The target was chorismate mutase from Streptomyces: MSPAPGPAAVRAVRGGITVAEDSPRQIADATRTLVGELLVRNGLERDAVISLIFTCSPDLTSDTPALALREDGWEVPALCAADTAWSGAPARTVRVLAHVTSCGPLAPVYLGDCAPTRPVQSPA

The starting binder was a nanobody of 116 residues: QLQLVESGGGLVQAGGSMRLSCAASGTFWIIEMGWHRQAPGKQRELVAKIRVDSIEYDDSVKGRFTISRDNTKNTVYLQMNSLKVEDTAVYYCAALVVGRGLETYWGQGTQVTVSS

Predicted complex (target, then binder):
Amino acid sequence: MSPAPGPAAVRAVRGGITVAEDSPRQIADATRTLVGELLVRNGLERDAVISLIFTCSPDLTSDTPALALREDGWEVPALCAADTAWSGAPARTVRVLAHVTSCGPLAPVYLGDCAPTRPVQSPA
Amino acid sequence: QLQLVESGGGLVQAGGSMRLSCAASGTFWIIEMGWHRQAPGKQRELVAKIRVDSIEYDDSVKGRFTISRDNTKNTVYLQMNSLKVEDTAVYYCAALVVGRGLETYWGQGTQVTVSS
């Protein structure tokens, strides 16, 4: 028998997606893709989502992910913060931290080469 | 409601090629698009599906059919090569949409007939 799920609780799950180019359309489409896959892969309905915190890498300046979901009529609390500019940060990346009601477990979703990793050593 | 409009079906000789198109109308969170088919007297079966990071084909069409999606992600195509009489079926476009929950939308279907 499969293990019983845990009790419903507030849980967090992360994700990220590489954006094809810095344009409002591409940022919006990437955001919808990322959030949709986060929901699908974790078996979550939109009503389970409490809040979304997005970050954008510094090379994404043309729009904000949070407004794309409002345009779709989804009234979830969301904001977008600037991501840290560091040497290992992937380019053209939207990241998300979602707080949800869930029985768990939850798995992160990374689409493209945007999963957080330590930088590789400098080439010789 | 999301509407899916298939086009491109018809009659083709065995060994021939045909391209199906499916356009989704509206601004929906479409996570997956794909094609299913139903031959007379048989159950509807998956042909191919495409998600942002994966493509899946039924074994019977692998190497002959290619699914692709255009830059807008609202239109999916099925290129069918080396067609066999056994490929004769009604082909249905399907889209998996994030609504309140996960919902699958279906097109009306387009007939593909492969003659010997």

The site was largely helical, with hydrophobic target residues (V35, L39, V40, L69, W74) lying among charged ones (R32, E37, R41, E45, R46, D72) and a strand contributing L111. All three binder loops, CDR1 to CDR3, reached this surface. Numbering runs sequentially along each chain and follows no antibody scheme. Every structure and binding outcome was computed, and none was measured. Each variant was built on and compared with the best design so far, called the reference.

Round 1 changed L to I at position 102 in CDR3, where the leucine rested against target V40. With this change, the modelled complex was tighter, and the variant became the reference. The isoleucine also met V40, while binder T72 gained a backbone hydrogen bond to target R25 and binder I31 lost contact with V40. Branching closer to the backbone may have suited this surface, although the local contact was unchanged.

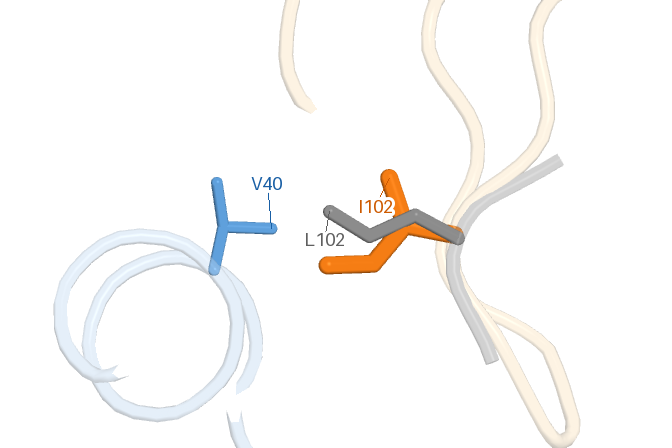
L to I at position 102 beside target V40, with the old side chain gray, the new one orange and the target blue. These views use one predicted model apiece and draw its polar contacts as dashes; the text goes by what most predictions agree on, which may be fewer bonds.

Round 2 combined T to K at position 27, W to D at position 29 and D to Y at position 53. T27 had no stable contact, W29 lay against target R32, V35, G36, R46, L69, D72 and W74, and D53 formed a salt bridge with target R41. The computed verdict was a large loss. No reliable pose emerged. Putting a carboxylate in place of a broadly packed ring was a plausible cause, but the three changes were not separated.

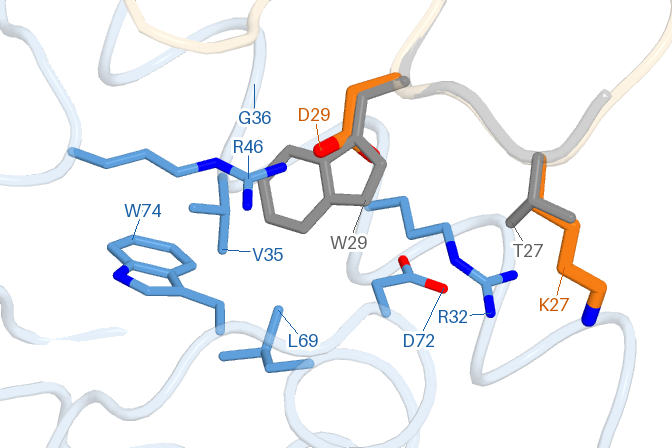
W to D at position 29 and T to K at position 27, laid onto the earlier pose near target R32, V35, L69, D72 and W74.

Round 3 changed I to L at position 31, R to K at position 51 and G to V at position 101. I31 touched target G36 and E37, R51 formed a salt bridge with E37, and G101 grazed target E45. The predicted affinity exceeded that of the reference, and all three changes were carried forward. L31 met target G36 and V40, K51 lacked the salt bridge, and V101 remained peripheral. Binder W29 now hydrogen-bonded to the backbone of target R32 in place of D72. Hydrophobic contact with V40 may have helped, though no single change could be credited.

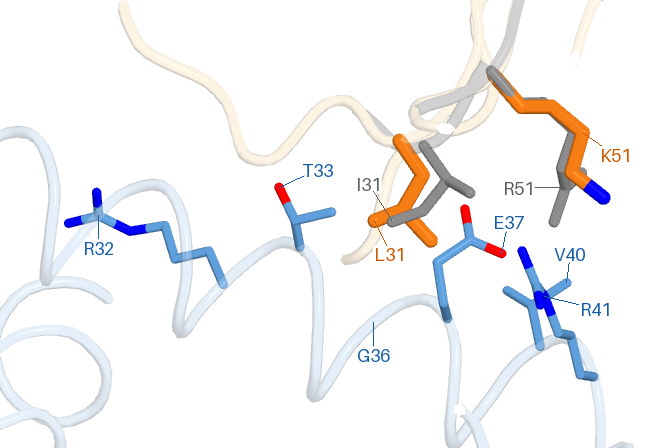
I to L at position 31 and R to K at position 51, near target G36, E37, V40 and R41.

Round 4 changed D to S at position 53 in CDR2, where the aspartate paired with target R41 and touched L111. According to the model, the change likely diminished binding. Serine only brushed L111 and could not form the salt bridge. Binder K51 gained one with target E37, which apparently did not make up for the missing negative charge beside R41.

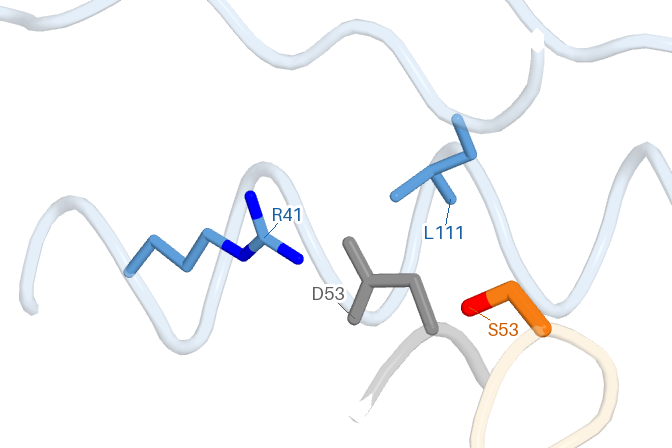
D to S at position 53, with target R41 and L111.

Round 5 changed L to R at position 31 in CDR1, where the leucine covered target G36 and V40. With arginine introduced, the complex was predicted to be far weaker. The binder could not be placed with confidence. The surface formed by a helical glycine and a valine probably offered little to a long, charged side chain.

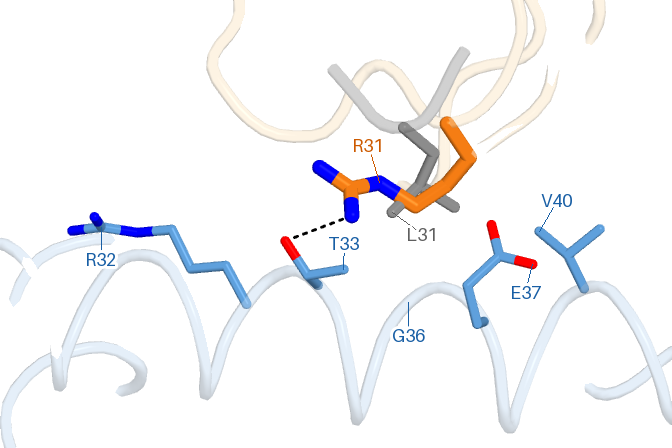
L to R at position 31, with target R32, T33, G36, E37 and V40.

Round 6 changed I to N at position 102. In the reference, the isoleucine lay against target L39, V40 and E45 and made a backbone hydrogen bond to E45. The predicted verdict was a loss. Asparagine retained that bond and the V40 contact, and added a hydrogen bond to the backbone of target L44. The extra bond seemed to be worth less than the packing given up at L39 and E45.

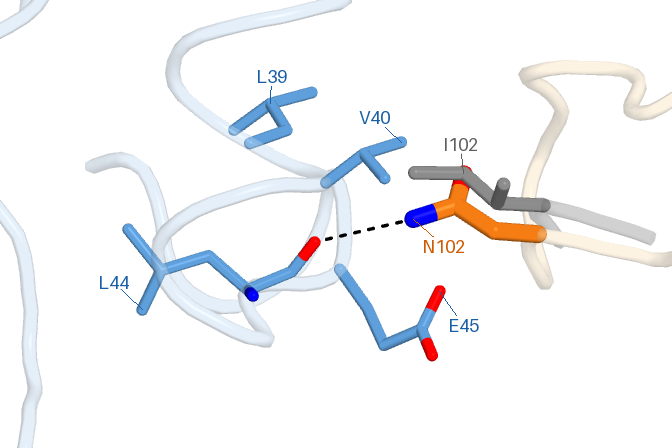
I to N at position 102, with target L39, V40, L44 and E45.

Round 7 changed R to Y at position 100 in CDR3, where the arginine made only glancing contact with target E45 and R46. The computed affinity trailed that of the reference. Tyrosine skimmed the same two residues, so the contacts did not explain the difference.

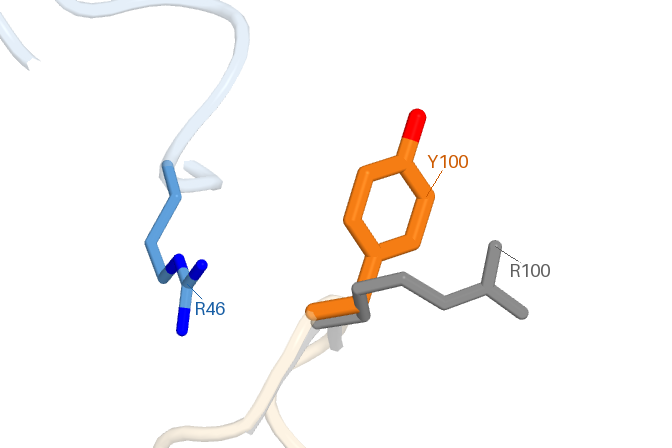
R to Y at position 100, with target R46.

Round 8 changed I to L at position 102, returning the starting residue to the spot where isoleucine met target L39, V40 and E45. The model indicated that this likely diminished binding greatly. It gave no dependable pose. Since leucine is an isomer of isoleucine yet fared worse than asparagine, shape appeared to matter here more than hydrophobicity alone.

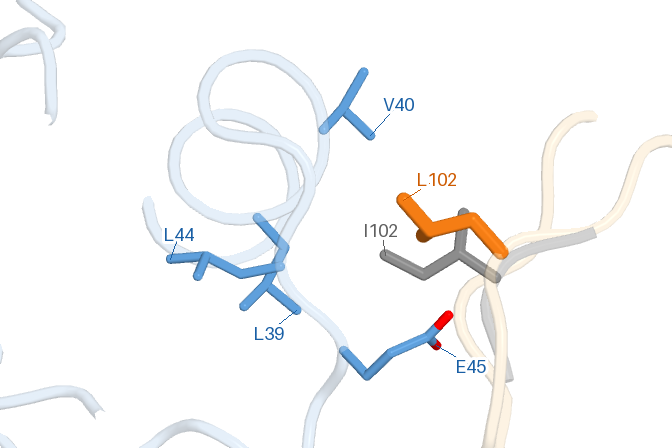
I to L at position 102, with target L39, V40, L44 and E45.

Round 9 changed F to S at position 28 in CDR1, where the phenylalanine had no persistent contact with the target. With serine in place, the predicted complex was tighter, and this variant became the reference. Serine made no lasting contact either, leaving the gain unexplained by the interface. An effect on the loop carrying binder W29 was one possibility.

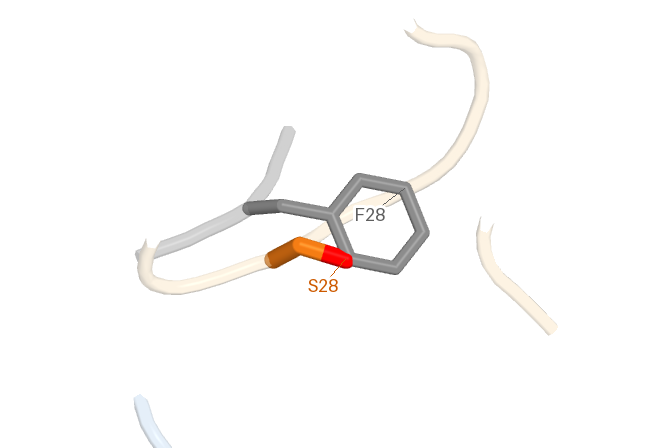
F to S at position 28, with no target residue close enough to be drawn.

Round 10 changed W to L at position 29. The tryptophan spanned target R32, V35, L69, D72 and W74 and hydrogen-bonded to the R32 backbone. The modelled result was a large loss. Leucine reached only R32, and the binder shifted, drawing its V52 away from target T33 and its V98 from target R46. The smaller side chain probably could not fill the space occupied by the indole, and it had no hydrogen-bond donor.

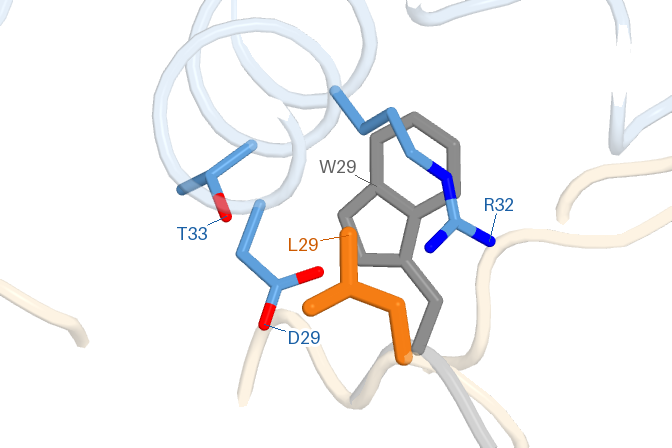
W to L at position 29, with the old binder laid onto the new pose beside target D29, R32 and T33.

Round 11 changed G to P at position 99 in CDR3, where the glycine made a backbone hydrogen bond to target R46. The expected affinity fell far below that of the reference. No trustworthy pose was obtained. Proline restricts the backbone and lacks an amide hydrogen, and either property could have disturbed the approach to R46.

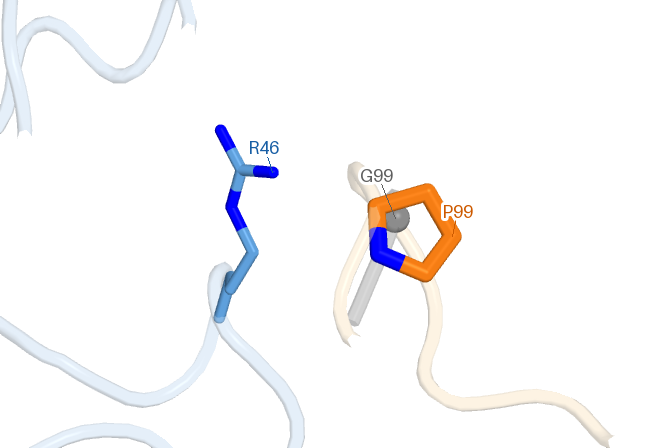
G to P at position 99, with target R46.

Round 12 changed W to I at position 29, replacing the ring that lay between target R32, V35, L69, D72 and W74. By the model's account, the change likely weakened binding. The pose moved, leaving isoleucine against target D29, R32 and T33, while binder G99 and R100 gained backbone hydrogen bonds to target W74 and R46, respectively. These may have softened the loss, but isoleucine, like leucine, seemed too small to stand in for tryptophan.

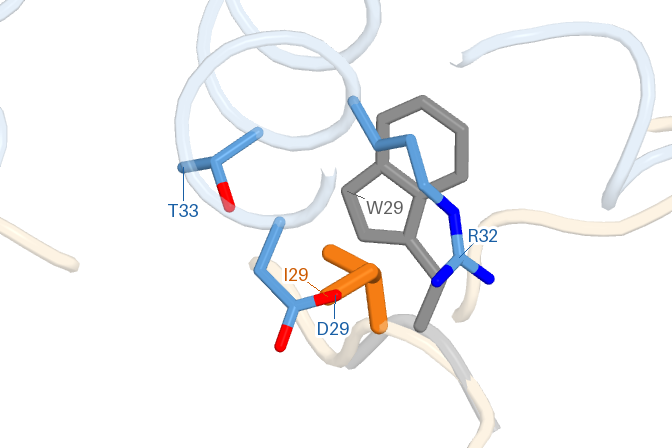
W to I at position 29, with the old binder laid onto the new pose beside target D29, R32 and T33.

Round 13 changed K to R at position 51, restoring the starting residue where the lysine by then had no consistent target contact. When arginine was introduced, the modelled complex was tighter, and the variant became the reference. R51 formed a salt bridge with target E37 despite lying near the positive target R41. Its longer reach and broad guanidinium group probably favored that pairing, suggesting that round 3 had gained in spite of its lysine.

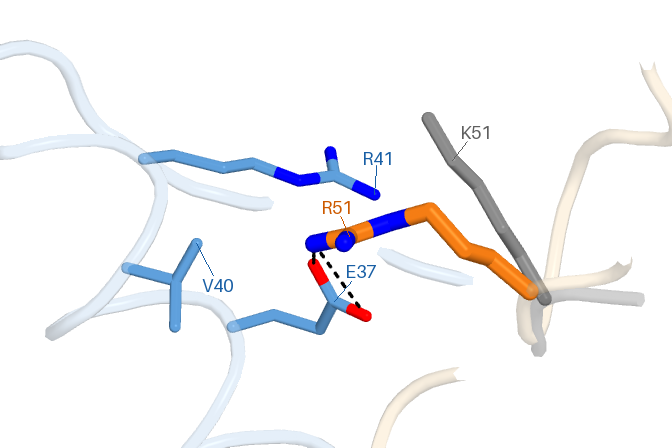
K to R at position 51, with target E37, V40 and R41.

Round 14 combined L to W at position 31, R to E at position 51 and R to Y at position 100. L31 sat on target G36 and V40, R51 paired with target E37, and R100 lightly touched target E45 and R46. The computed verdict was a heavy loss. The binder's placement was uncertain. Crowding at G36 and repulsion from E37 were both plausible, and the tyrosine had already been unfavorable alone, but their shares were unknown.

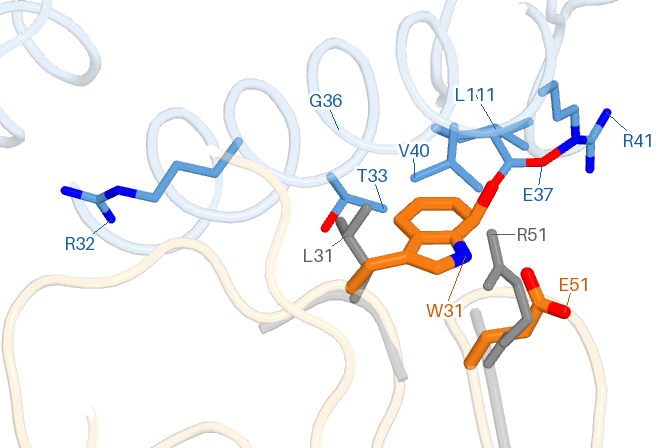
L to W at position 31 and R to E at position 51, near target G36, E37, V40 and R41.

Round 15 changed V to K at position 98 in CDR3, where the valine leaned on target R46. The predicted affinity trailed that of the reference by a wide margin. Lysine instead contacted target L39 and V40 and formed a salt bridge with E45. Meanwhile, binder I102 lost its backbone hydrogen bond to E45, and binder W29 lost its bond to target R32. The new charge pair apparently came at the expense of more useful interactions.

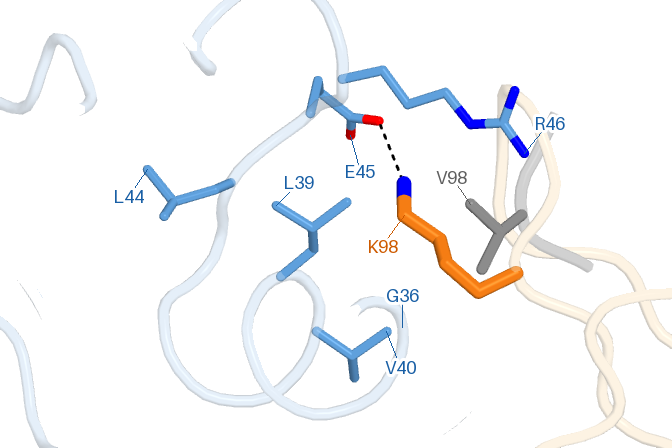
V to K at position 98, near target L39, V40, E45 and R46.

Round 16 changed S to T at position 28, L to I at position 96 and G to L at position 99. S28 brushed target R32 and D72, L96 grazed target V40, and the G99 backbone bonded to target R46. The model suggested that the set likely reduced binding sharply. T28 stayed marginal, I96 had no stable contact and L99 kept the bond, while binder I102 lost its packing against target E45. These modest differences did not account for the size of the loss, although a need for glycine's flexibility at position 99 would also fit round 11.

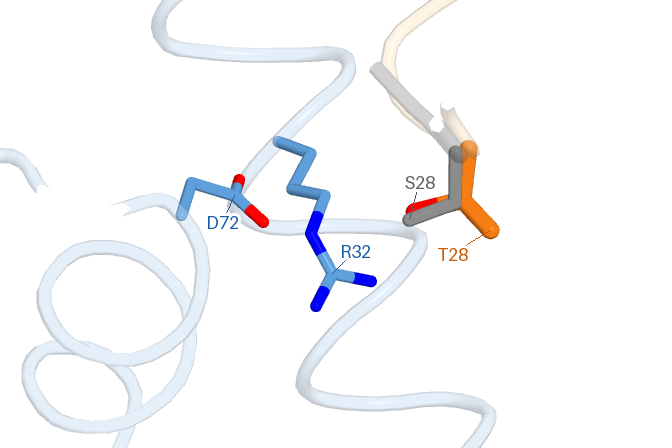
S to T at position 28, with target R32 and D72.

Round 17 changed W to L at position 29, this time with arginine at position 51. The tryptophan contacted target R32, V35, G36, L69, D72 and W74. With leucine introduced, the computed complex was much weaker. The pose shifted, leucine met only target R32 and T33, and binder I102 lost its hydrogen bond to target E45. As in round 10, the large ring appeared to hold the whole binder in position.

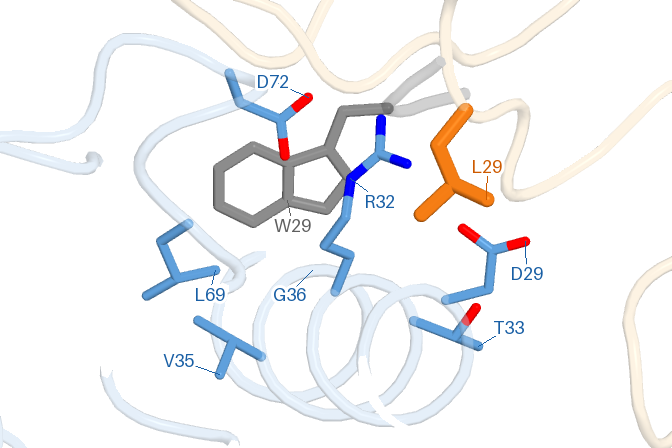
W to L at position 29, near target R32, T33, V35, L69 and D72.

The best design overall was the variant from round 13: QLQLVESGGGLVQAGGSMRLSCAASGTSWILEMGWHRQAPGKQRELVAKIRVDSIEYDDSVKGRFTISRDNTKNTVYLQMNSLKVEDTAVYYCAALVVGRVIETYWGQGTQVTVSS

It was predicted to bind far better than the start, and its interface was modelled with confidence. It carried F to S at position 28, I to L at position 31, G to V at position 101 and L to I at position 102.

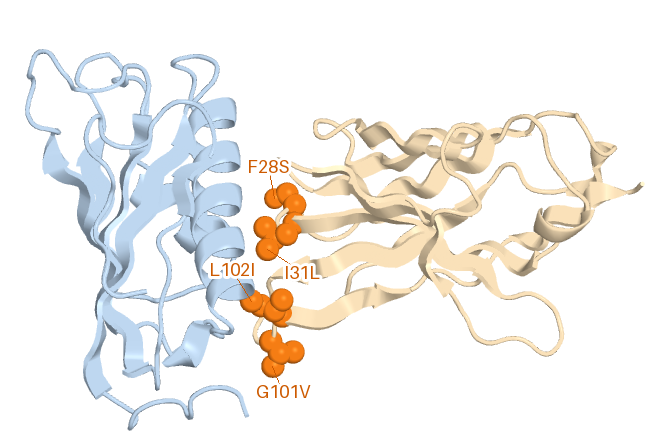
The whole final complex, with the target pale blue, the binder pale orange and the side chains that differ from the start as orange spheres.

Against this target, the predictions favored tryptophan at binder position 29, spanning target V35, L69 and W74 and bonding to the R32 backbone. They favored medium-sized hydrophobic residues around target V40, with leucine at position 31 and specifically isoleucine at 102. In CDR2 they preferred complementary charges, arginine at 51 for target E37 and aspartate at 53 for target R41, on either side of V52, which packed against target T33, E37 and L111 but was never varied. Near target R46 they favored valine at 98, glycine at 99 and arginine at 100, and serine was preferred to phenylalanine at 28, though contacts explained neither of the last two preferences. They disfavored smaller side chains at 29, positive charge at 31 or 98, proline at 99 and the loss of either CDR2 salt bridge, and they did not reward new polar contacts that displaced existing packing.